# Mutating an antibody against the cyanobacterial protein alr1796

The target was the UPF0102 protein alr1796: MSHLNIANLGEDFVAQWLQSTGWIILHRQFSCRWGEIDIIAQHTRNNQESILAFVEVKTRSPGNWDDGGRGAITLKKQAKIERTAKIFLAKYPDKAEYICRFDVAIVAYQGISQQDHAAIGEYKFQLQEYIPAAFDCLIY

The starting binder was an antibody Fv: VH: EVQLVESGGGLVQPGGSLRLSCAASGFTFDDYAMHWVRQAPGKGLEWVAAIALDDGDTYYADSVKGRFTISADTSKNTAYLQMNSLRAEDTAVYYCSRDSGTGTDDVWGQGTLVTVSS VL: DIQMTQSPSSLSASVGDRVTITCRASQDIEFFLAWYQQKPGKAPKLLIYSADSLQSGVPSRFSGSRSGTDFTLTISSLQPEDFATYYCQQYYSTSGTFGQGTKVEIK

Modelled complex:
Amino acid sequence: MSHLNIANLGEDFVAQWLQSTGWIILHRQFSCRWGEIDIIAQHTRNNQESILAFVEVKTRSPGNWDDGGRGAITLKKQAKIERTAKIFLAKYPDKAEYICRFDVAIVAYQGISQQDHAAIGEYKFQLQEYIPAAFDCLIY
Amino acid sequence: EVQLVESGGGLVQPGGSLRLSCAASGFTFDDYAMHWVRQAPGKGLEWVAAIALDDGDTYYADSVKGRFTISADTSKNTAYLQMNSLRAEDTAVYYCSRDSGTGTDDVWGQGTLVTVSS
Amino acid sequence: DIQMTQSPSSLSASVGDRVTITCRASQDIEFFLAWYQQKPGKAPKLLIYSADSLQSGVPSRFSGSRSGTDFTLTISSLQPEDFATYYCQQYYSTSGTFGQGTKVEIK
Repeated sequence: MSHLNIANLGEDFVAQWLQSTGWIILHRQFSCRWGEIDIIAQHTRNNQESILAFVEVKTRSPGNWDDGGRGAITLKKQAKIERTAKIFLAKYPDKAEYICRFDVAIVAYQGISQQDHAAIGEYKFQLQEYIPAAFDCLIY
Repeated sequence: EVQLVESGGGLVQPGGSLRLSCAASGFTFDDYAMHWVRQAPGKGLEWVAAIALDDGDTYYADSVKGRFTISADTSKNTAYLQMNSLRAEDTAVYYCSRDSGTGTDDVWGQGTLVTVSS
Repeated sequence: DIQMTQSPSSLSASVGDRVTITCRASQDIEFFLAWYQQKPGKAPKLLIYSADSLQSGVPSRFSGSRSGTDFTLTISSLQPEDFATYYCQQYYSTSGTFGQGTKVEIK
């Protein structure tokens, strides 16, 4: 009965991908009055600085190329993400020592008729591109 | 030395208009959001409007939507509240405040009184 | 809209008392809760943000806590300058709803 938003499923896919590549997911859909961030994740390396990534997920429908260029984030969207990241860091000041990064994940989906109950229509997601540091981190 | 100074309050008739100003100093104005918060005599605080100065987006309480307009002039480090179609229930002290970068109001002006009365 | 129910509406206390003020949100607001102090004829002053984070310059006798949708402001040892009205505010939604206030009076 309940159908998940395709965008939410794309975010689930990216979160799982990040976990499989060594990231720890700190938050999903971190929202406030000023904006939202799809995924907040950290990557801790044995001999390197920890990275704190604020990840925007762009889920593309089949054949849709109208979303303003691959990987691009509007200035308004960047501002909303930056404001929301500041609020997260104010709550968790120990994370301020991490290397802050704004990343973009582009995923595409298509229907799969042979997966479990094909009459419902399931989707296969594929990570098309992961863009680390897609725009400058201006958080102090 | 961060300061906010409101001006423009006064007595106005119902249906009238008034423009409030909030002059800011001592911080990088464009990096913050500005709010208007009001307090009717003897009552609590009510959030009214906000403007995010980095992208120009504006936000309004339902009670003032369509009647009030928040704006800013970054060259003058000043936020404004244009109030139209004023009603008796708009009578209050109007404060401007700065969003602290934590999403809350860390600096407040002293307020300016708006009285809407026949 | 998110309703903020603040209690008590007023209380009387003596210098040195421990004071506790409660604020309940009508829905989950995560940690997006602030506490303000307001003295008569003055603007509000931010005390606590993010439910439990102390604003710079605020004395350490002030603290905040969260349990689900219940939030508490505590003054561990009341000082003469702490007699004021206290407000909570949610900033989870764009509306930024305040509680009705708690007046702390000298006994």

The site combined a loop bearing target Arg33 and Trp34, a strand including Phe30, Ser31 and Cys32, and a helical face where Lys76, Lys80, Arg83, Lys86 and Lys91 ran alongside Ile87 and Ala90. Numbering is sequential along each chain, with no antibody scheme applied.

Every structure and effect on binding here was computed, not measured. Each design was compared with its parent, the best design up to that point.

## Design 1: heavy-chain T102V and light-chain F32R

Heavy-chain Thr102 rested on target Ala90, while light-chain Phe32 covered target Phe30, Ser31, Cys32 and Ile87. The double mutant scored far below the parent and could not be placed reliably. Arginine may suit a greasy patch amid positive charges poorly, but neither mutation was tested alone.

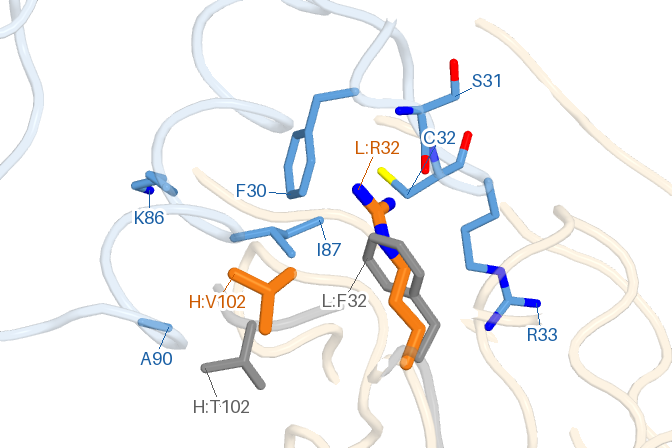
Light-chain F32R and heavy-chain T102V overlaid on the parent's pose near target Phe30, Ile87 and Ala90, with old side chains gray, new ones orange and target residues blue. Each close-up shows one of several predicted models, with close polar atoms joined by dashes; the description keeps to bonds found in a majority of the models.

## Design 2: light-chain F31L/S93Y

Light-chain Phe31 lay against target Phe30, Lys91 and Tyr92, and light-chain Ser93 only grazed target Arg33. This pair was predicted to weaken binding sharply. No convincing pose emerged, so the lost ring and the added bulk were both possible causes.

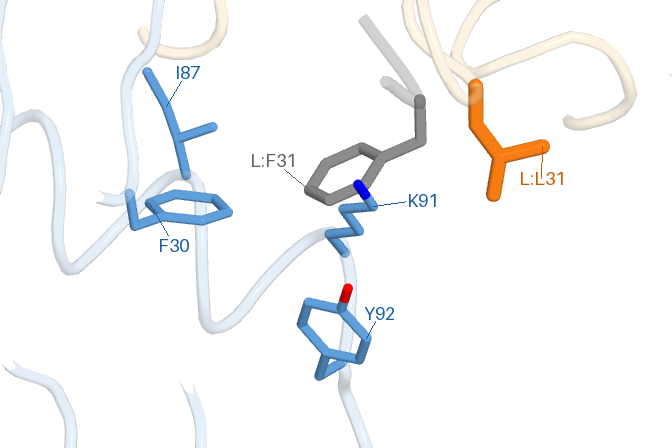
Light-chain F31L beside target Phe30, Ile87, Lys91 and Tyr92.

## Design 3: heavy-chain A52D

Heavy-chain Ala52 had little contact with target Arg83. With aspartate there, the design scored level with the parent and was set aside. Asp52 formed a salt bridge to Arg83, but heavy-chain Asp55 switched from that arginine to target Lys80, and heavy-chain Asp54 lost packing. The extra acid apparently just reshuffled partners in an already acidic loop.

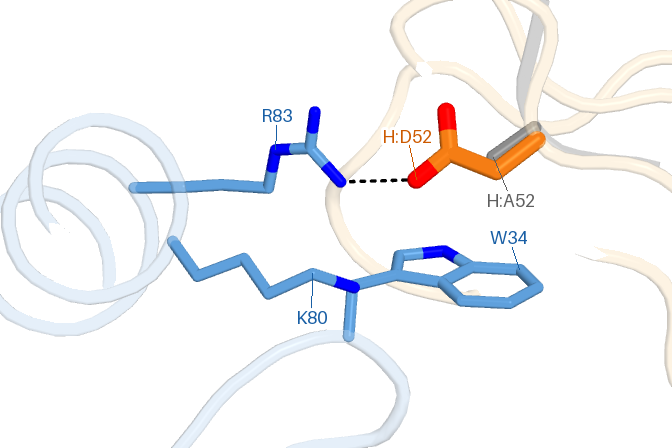
Heavy-chain A52D near target Trp34, Lys80 and Arg83, with the parent overlaid on the new pose.

## Design 4: heavy-chain D99E

In CDR-H3, heavy-chain Asp99 hydrogen-bonded to target Trp34 and packed against it. The glutamate version was expected to be a stronger binder and became the parent. Glu99 kept both contacts and added a salt bridge to target Arg83. One more methylene probably let the acid reach a positive charge without leaving the tryptophan.

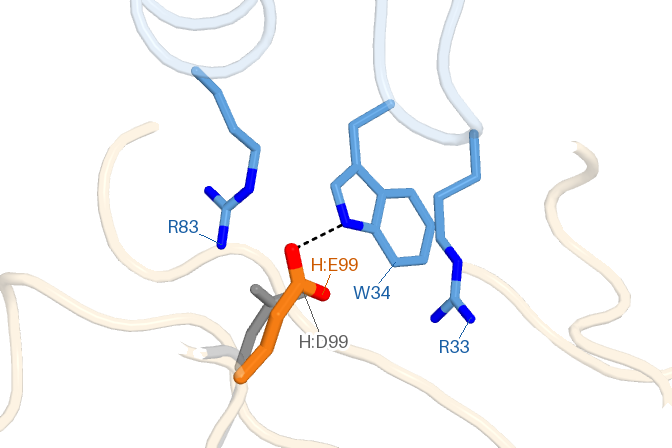
Heavy-chain D99E with target Arg33, Trp34 and Arg83.

## Design 5: light-chain Y92K

In this parent, light-chain Tyr92 merely brushed target Ser31, Cys32 and Arg33. Lysine proved superior by the score and was carried forward. It hydrogen-bonded to both the side chain and backbone of Ser31, while its own backbone bonded to that of Arg33. A long, flexible donor seemed to fit this strand better than the ring had.

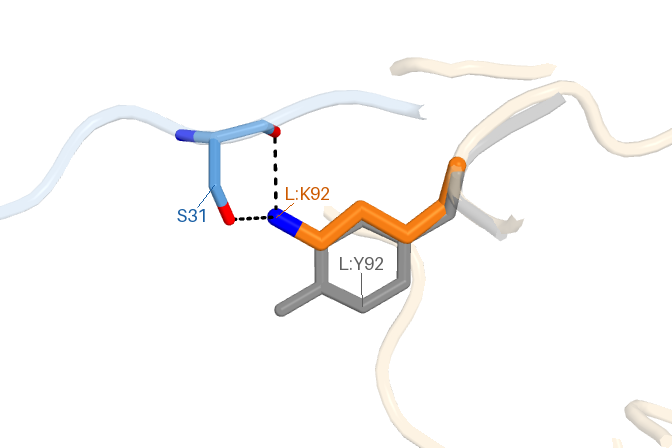
Light-chain Y92K next to target Ser31.

## Design 6: heavy-chain E99Y/T102V and light-chain T94I

Heavy-chain Glu99 now bridged to target Arg33 while holding Trp34. Heavy-chain Thr102 touched target Ala90, and light-chain Thr94 leaned on Arg33. Replacing all three was expected to hurt badly, and left the binding pose uncertain. Losing the acid was a plausible cause, though the mutations could not be separated.

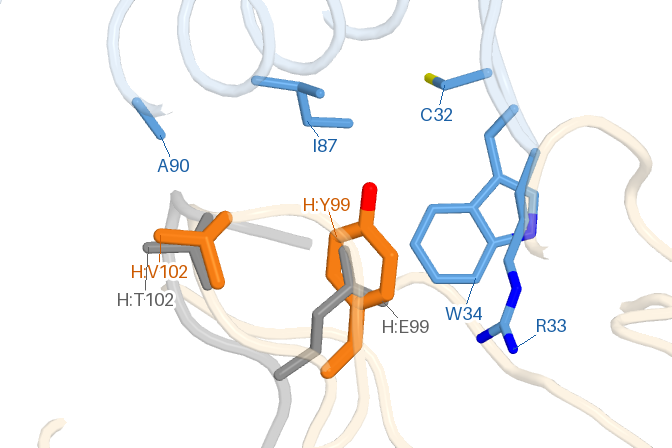
Heavy-chain E99Y/T102V near target Arg33, Trp34, Ile87 and Ala90.

## Design 7: light-chain F31L

This time light-chain Phe31, which packed against target Phe30 and Lys91, was changed alone. The design scored far below the parent. Leucine retained the Lys91 contact but lost Phe30, suggesting that the position needed the reach and flat face of a ring. That loss could also have accounted for design 2.

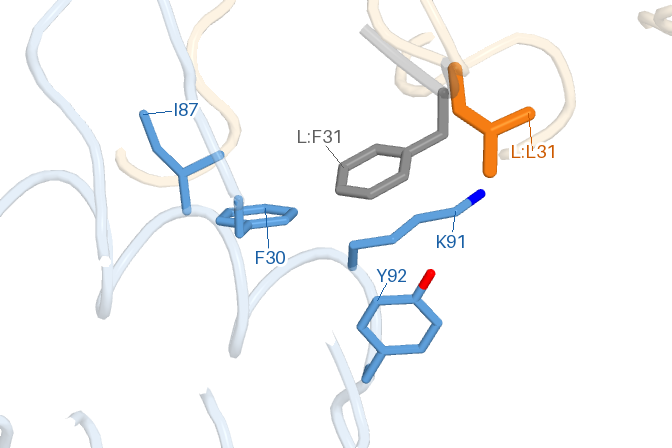
Light-chain F31L among target Phe30, Ile87, Lys91 and Tyr92.

## Design 8: heavy-chain A52P/G101D

Heavy-chain Ala52 sat against target Trp34, and heavy-chain Gly101 skimmed target Lys86, Ile87 and Ala90. Together the mutations were predicted to strengthen binding, and both were kept. Pro52 packed on target Arg83 as well as Trp34, and Asp101 settled against Lys86. Either a fuller nonpolar contact or an acid beside a lysine could have been responsible.

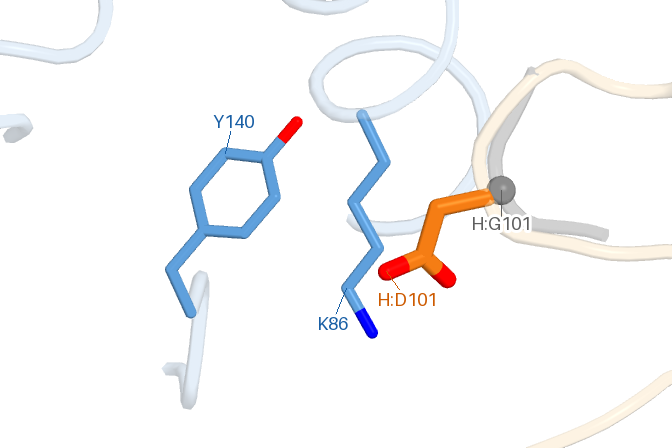
Heavy-chain G101D with target Lys86 and Tyr140.

## Design 9: heavy-chain G103R and light-chain S50G

Heavy-chain Gly103 lay just within reach of target Arg33 and Ile87, and light-chain Ser50 packed on target Lys91. The result was expected to be a much weaker binder. Arg103 found no lasting partner, Gly50 made a backbone hydrogen bond to Lys91, and heavy-chain Pro52 and Asp54 lost their packing on target Arg83. A bulky cation near Arg33 may have been unwelcome, though the serine's removal could also have mattered.

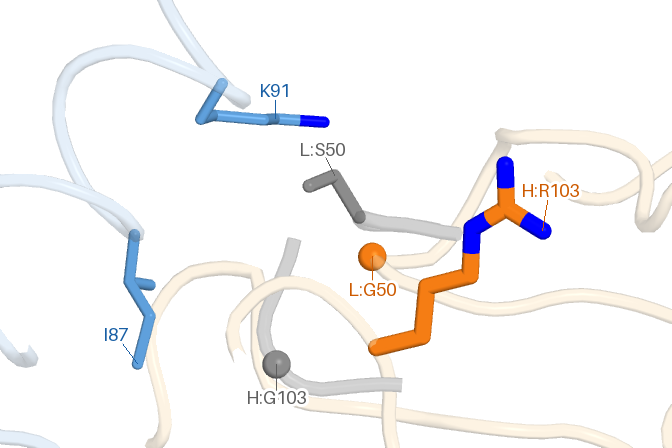
Light-chain S50G and heavy-chain G103R near target Ile87 and Lys91.

## Design 10: heavy-chain E99K

This mutation reversed the charge of heavy-chain Glu99, the partner of target Arg33 and Trp34. It was far inferior by the score, with no dependable pose. Lysine cannot accept a hydrogen bond from tryptophan and would repel nearby arginines, which likely explained the drop.

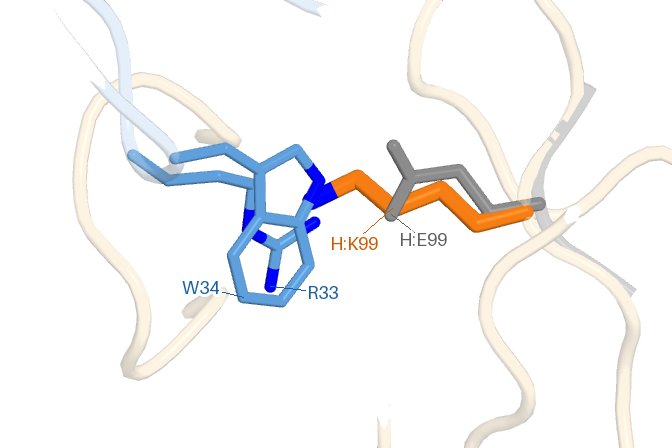
Heavy-chain E99K overlaid on the parent's pose by target Arg33 and Trp34.

## Design 11: light-chain K92W

Light-chain Lys92 was hydrogen-bonded to the backbones of target Ser31 and Arg33. Tryptophan in its place was predicted to weaken binding. It kept the Arg33 bond but only packed against Ser31, so added surface apparently did not make up for the missing hydrogen bond.

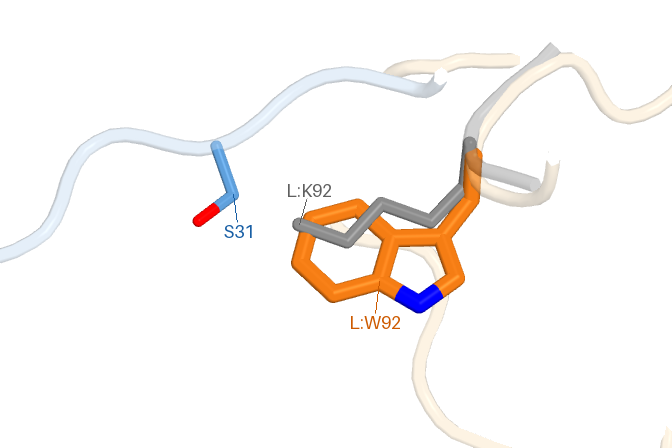
Light-chain K92W beside target Ser31.

## Design 12: heavy-chain P52S and light-chain F32G/S93L

Heavy-chain Pro52 contacted target Trp34 and Arg83. Light-chain Phe32 covered target Phe30, Cys32 and Ile87, and light-chain Ser93 hardly met target Arg33. The triple mutant scored well below the parent, a large drop. Ser52 stayed on Trp34 and hydrogen-bonded to Arg83, Leu93 remained peripheral, and Gly32 held nothing consistently. Uncovering the hydrophobic patch was the likeliest cause, though it was not isolated.

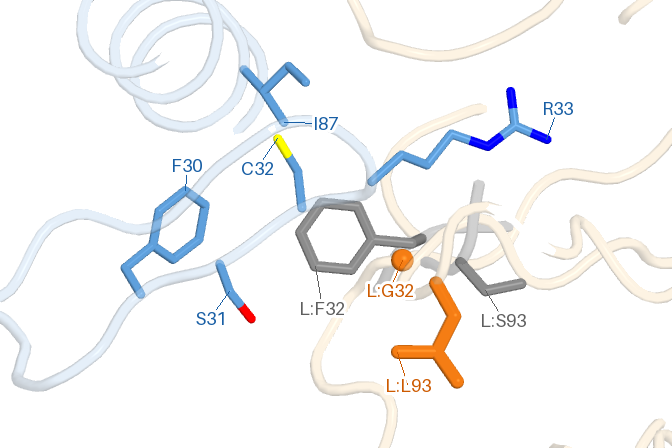
Light-chain F32G/S93L near target Phe30, Cys32, Arg33 and Ile87.

## Design 13: light-chain T94I

Light-chain Thr94 packed on target Arg33 and made a backbone hydrogen bond with it. Isoleucine left predicted binding essentially unchanged and was not adopted. Both contacts survived, so the hydroxyl seemed dispensable. This pointed toward the heavy-chain mutations as the trouble in design 6.

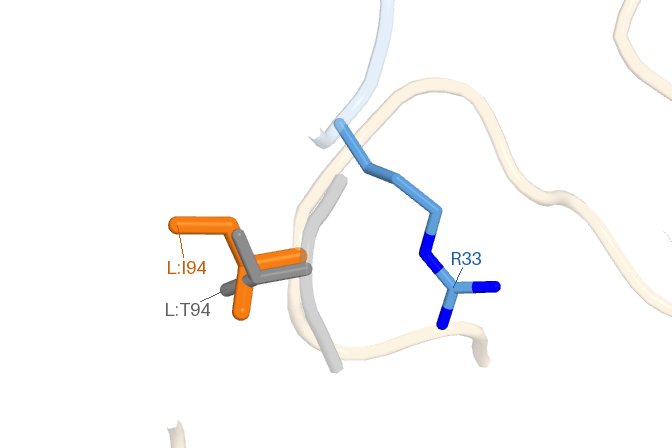
Light-chain T94I against target Arg33.

## Design 14: light-chain K92D

Here an acid replaced light-chain Lys92, with its bonds to the target's Ser31 and Arg33 backbones. The design was expected to be a weaker binder. Asp92 lost both bonds and only skirted target Cys32 and Arg33. Despite the site's positive charge, this spot seemed to call for a long hydrogen-bond donor.

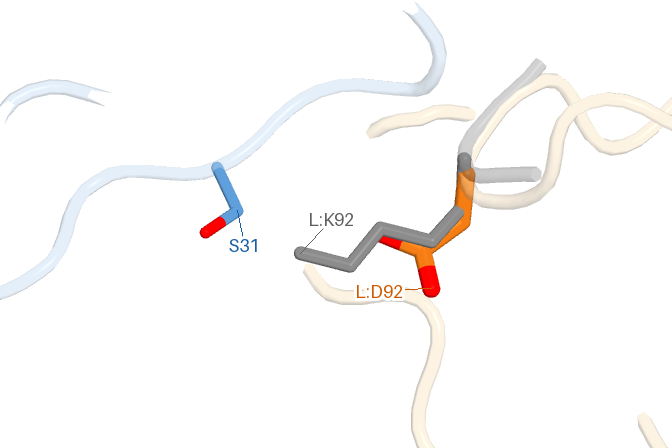
Light-chain K92D near target Ser31.

## Design 15: heavy-chain H35Q

Heavy-chain His35 packed against target Trp34. Glutamine scored about the same, and the parent stayed. Gln35 gave up Trp34 for a hydrogen bond to target Arg33, on which heavy-chain Trp47 now packed. The exchange appeared to be an even one.

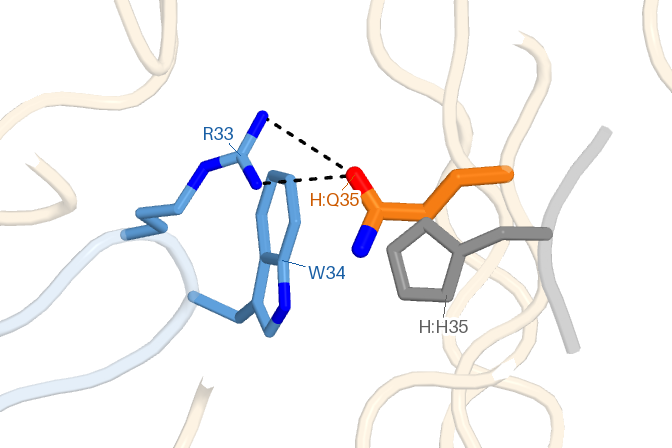
Heavy-chain H35Q with target Arg33 and Trp34.

## Design 16: heavy-chain A33V/H35P and light-chain F32M

Heavy-chain Ala33 scarcely reached target Trp34, heavy-chain His35 packed on it, and light-chain Phe32 lay over target Phe30, Cys32 and Ile87. The combination was expected to help, and all three were kept. Val33 packed on Trp34 and target Arg83. Pro35 had no persistent target contact, but framework heavy-chain Trp47 met both target Arg33 and Trp34. Met32 retained Phe30 and Cys32. Closer packing around Trp34 may have driven the gain, although no single mutation could be credited.

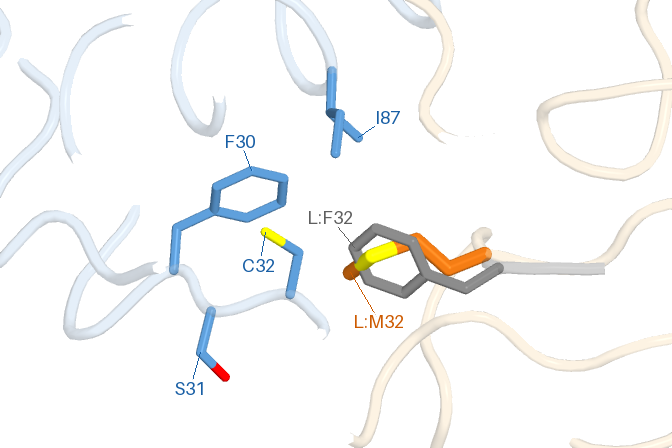
Light-chain F32M beside target Phe30, Ser31, Cys32 and Ile87.

## The final design

Design 16 was the best overall, with a confidently modelled interface, and was expected to be a far stronger binder than the start. It carried heavy-chain A33V/H35P/A52P/D99E/G101D and light-chain F32M/Y92K.

Its sequence was: VH: EVQLVESGGGLVQPGGSLRLSCAASGFTFDDYVMPWVRQAPGKGLEWVAAIPLDDGDTYYADSVKGRFTISADTSKNTAYLQMNSLRAEDTAVYYCSRESDTGTDDVWGQGTLVTVSS VL: DIQMTQSPSSLSASVGDRVTITCRASQDIEFMLAWYQQKPGKAPKLLIYSADSLQSGVPSRFSGSRSGTDFTLTISSLQPEDFATYYCQQYKSTSGTFGQGTKVEIK

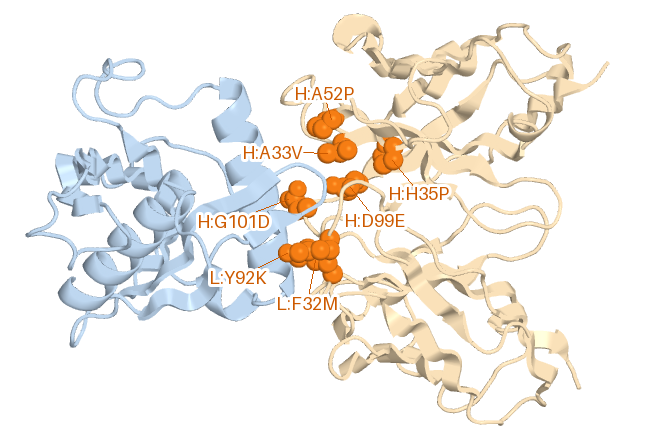
The final complex, with the target pale blue, the binder pale orange and side chains that differ from the start as orange spheres.

## What this target wants

The predictions favored enclosing target Trp34, here with heavy-chain Val33, Trp47, Ala50, Pro52 and Tyr59, and giving it an acidic hydrogen-bond partner at heavy-chain 99. Glutamate did best there, although its salt bridges varied between models and were absent from the last.

Acids also lined the basic helix. Heavy-chain Asp54, Asp55 and Asp57 paired with target Lys76, Lys80 and Arg83, heavy-chain Asp101 with target Lys86, and light-chain Asp52 with target Lys91. Another acid at heavy-chain 52 brought no predicted gain.

Along the strand, the models favored an aromatic ring at light-chain 31 against target Phe30, and lysine at light-chain 92 to bond with target Ser31. Light-chain 32 appeared to need a sizeable hydrophobic residue, either phenylalanine or methionine, while light-chain 94 and heavy-chain 35 tolerated change.

The clearest things to avoid, by these predictions, were lysine at heavy-chain 99, leucine at light-chain 31, and tryptophan or aspartate at light-chain 92. Arginine or glycine at light-chain 32, and heavy-chain T102V or G103R, were also suspect, but were seen only in combination with other mutations.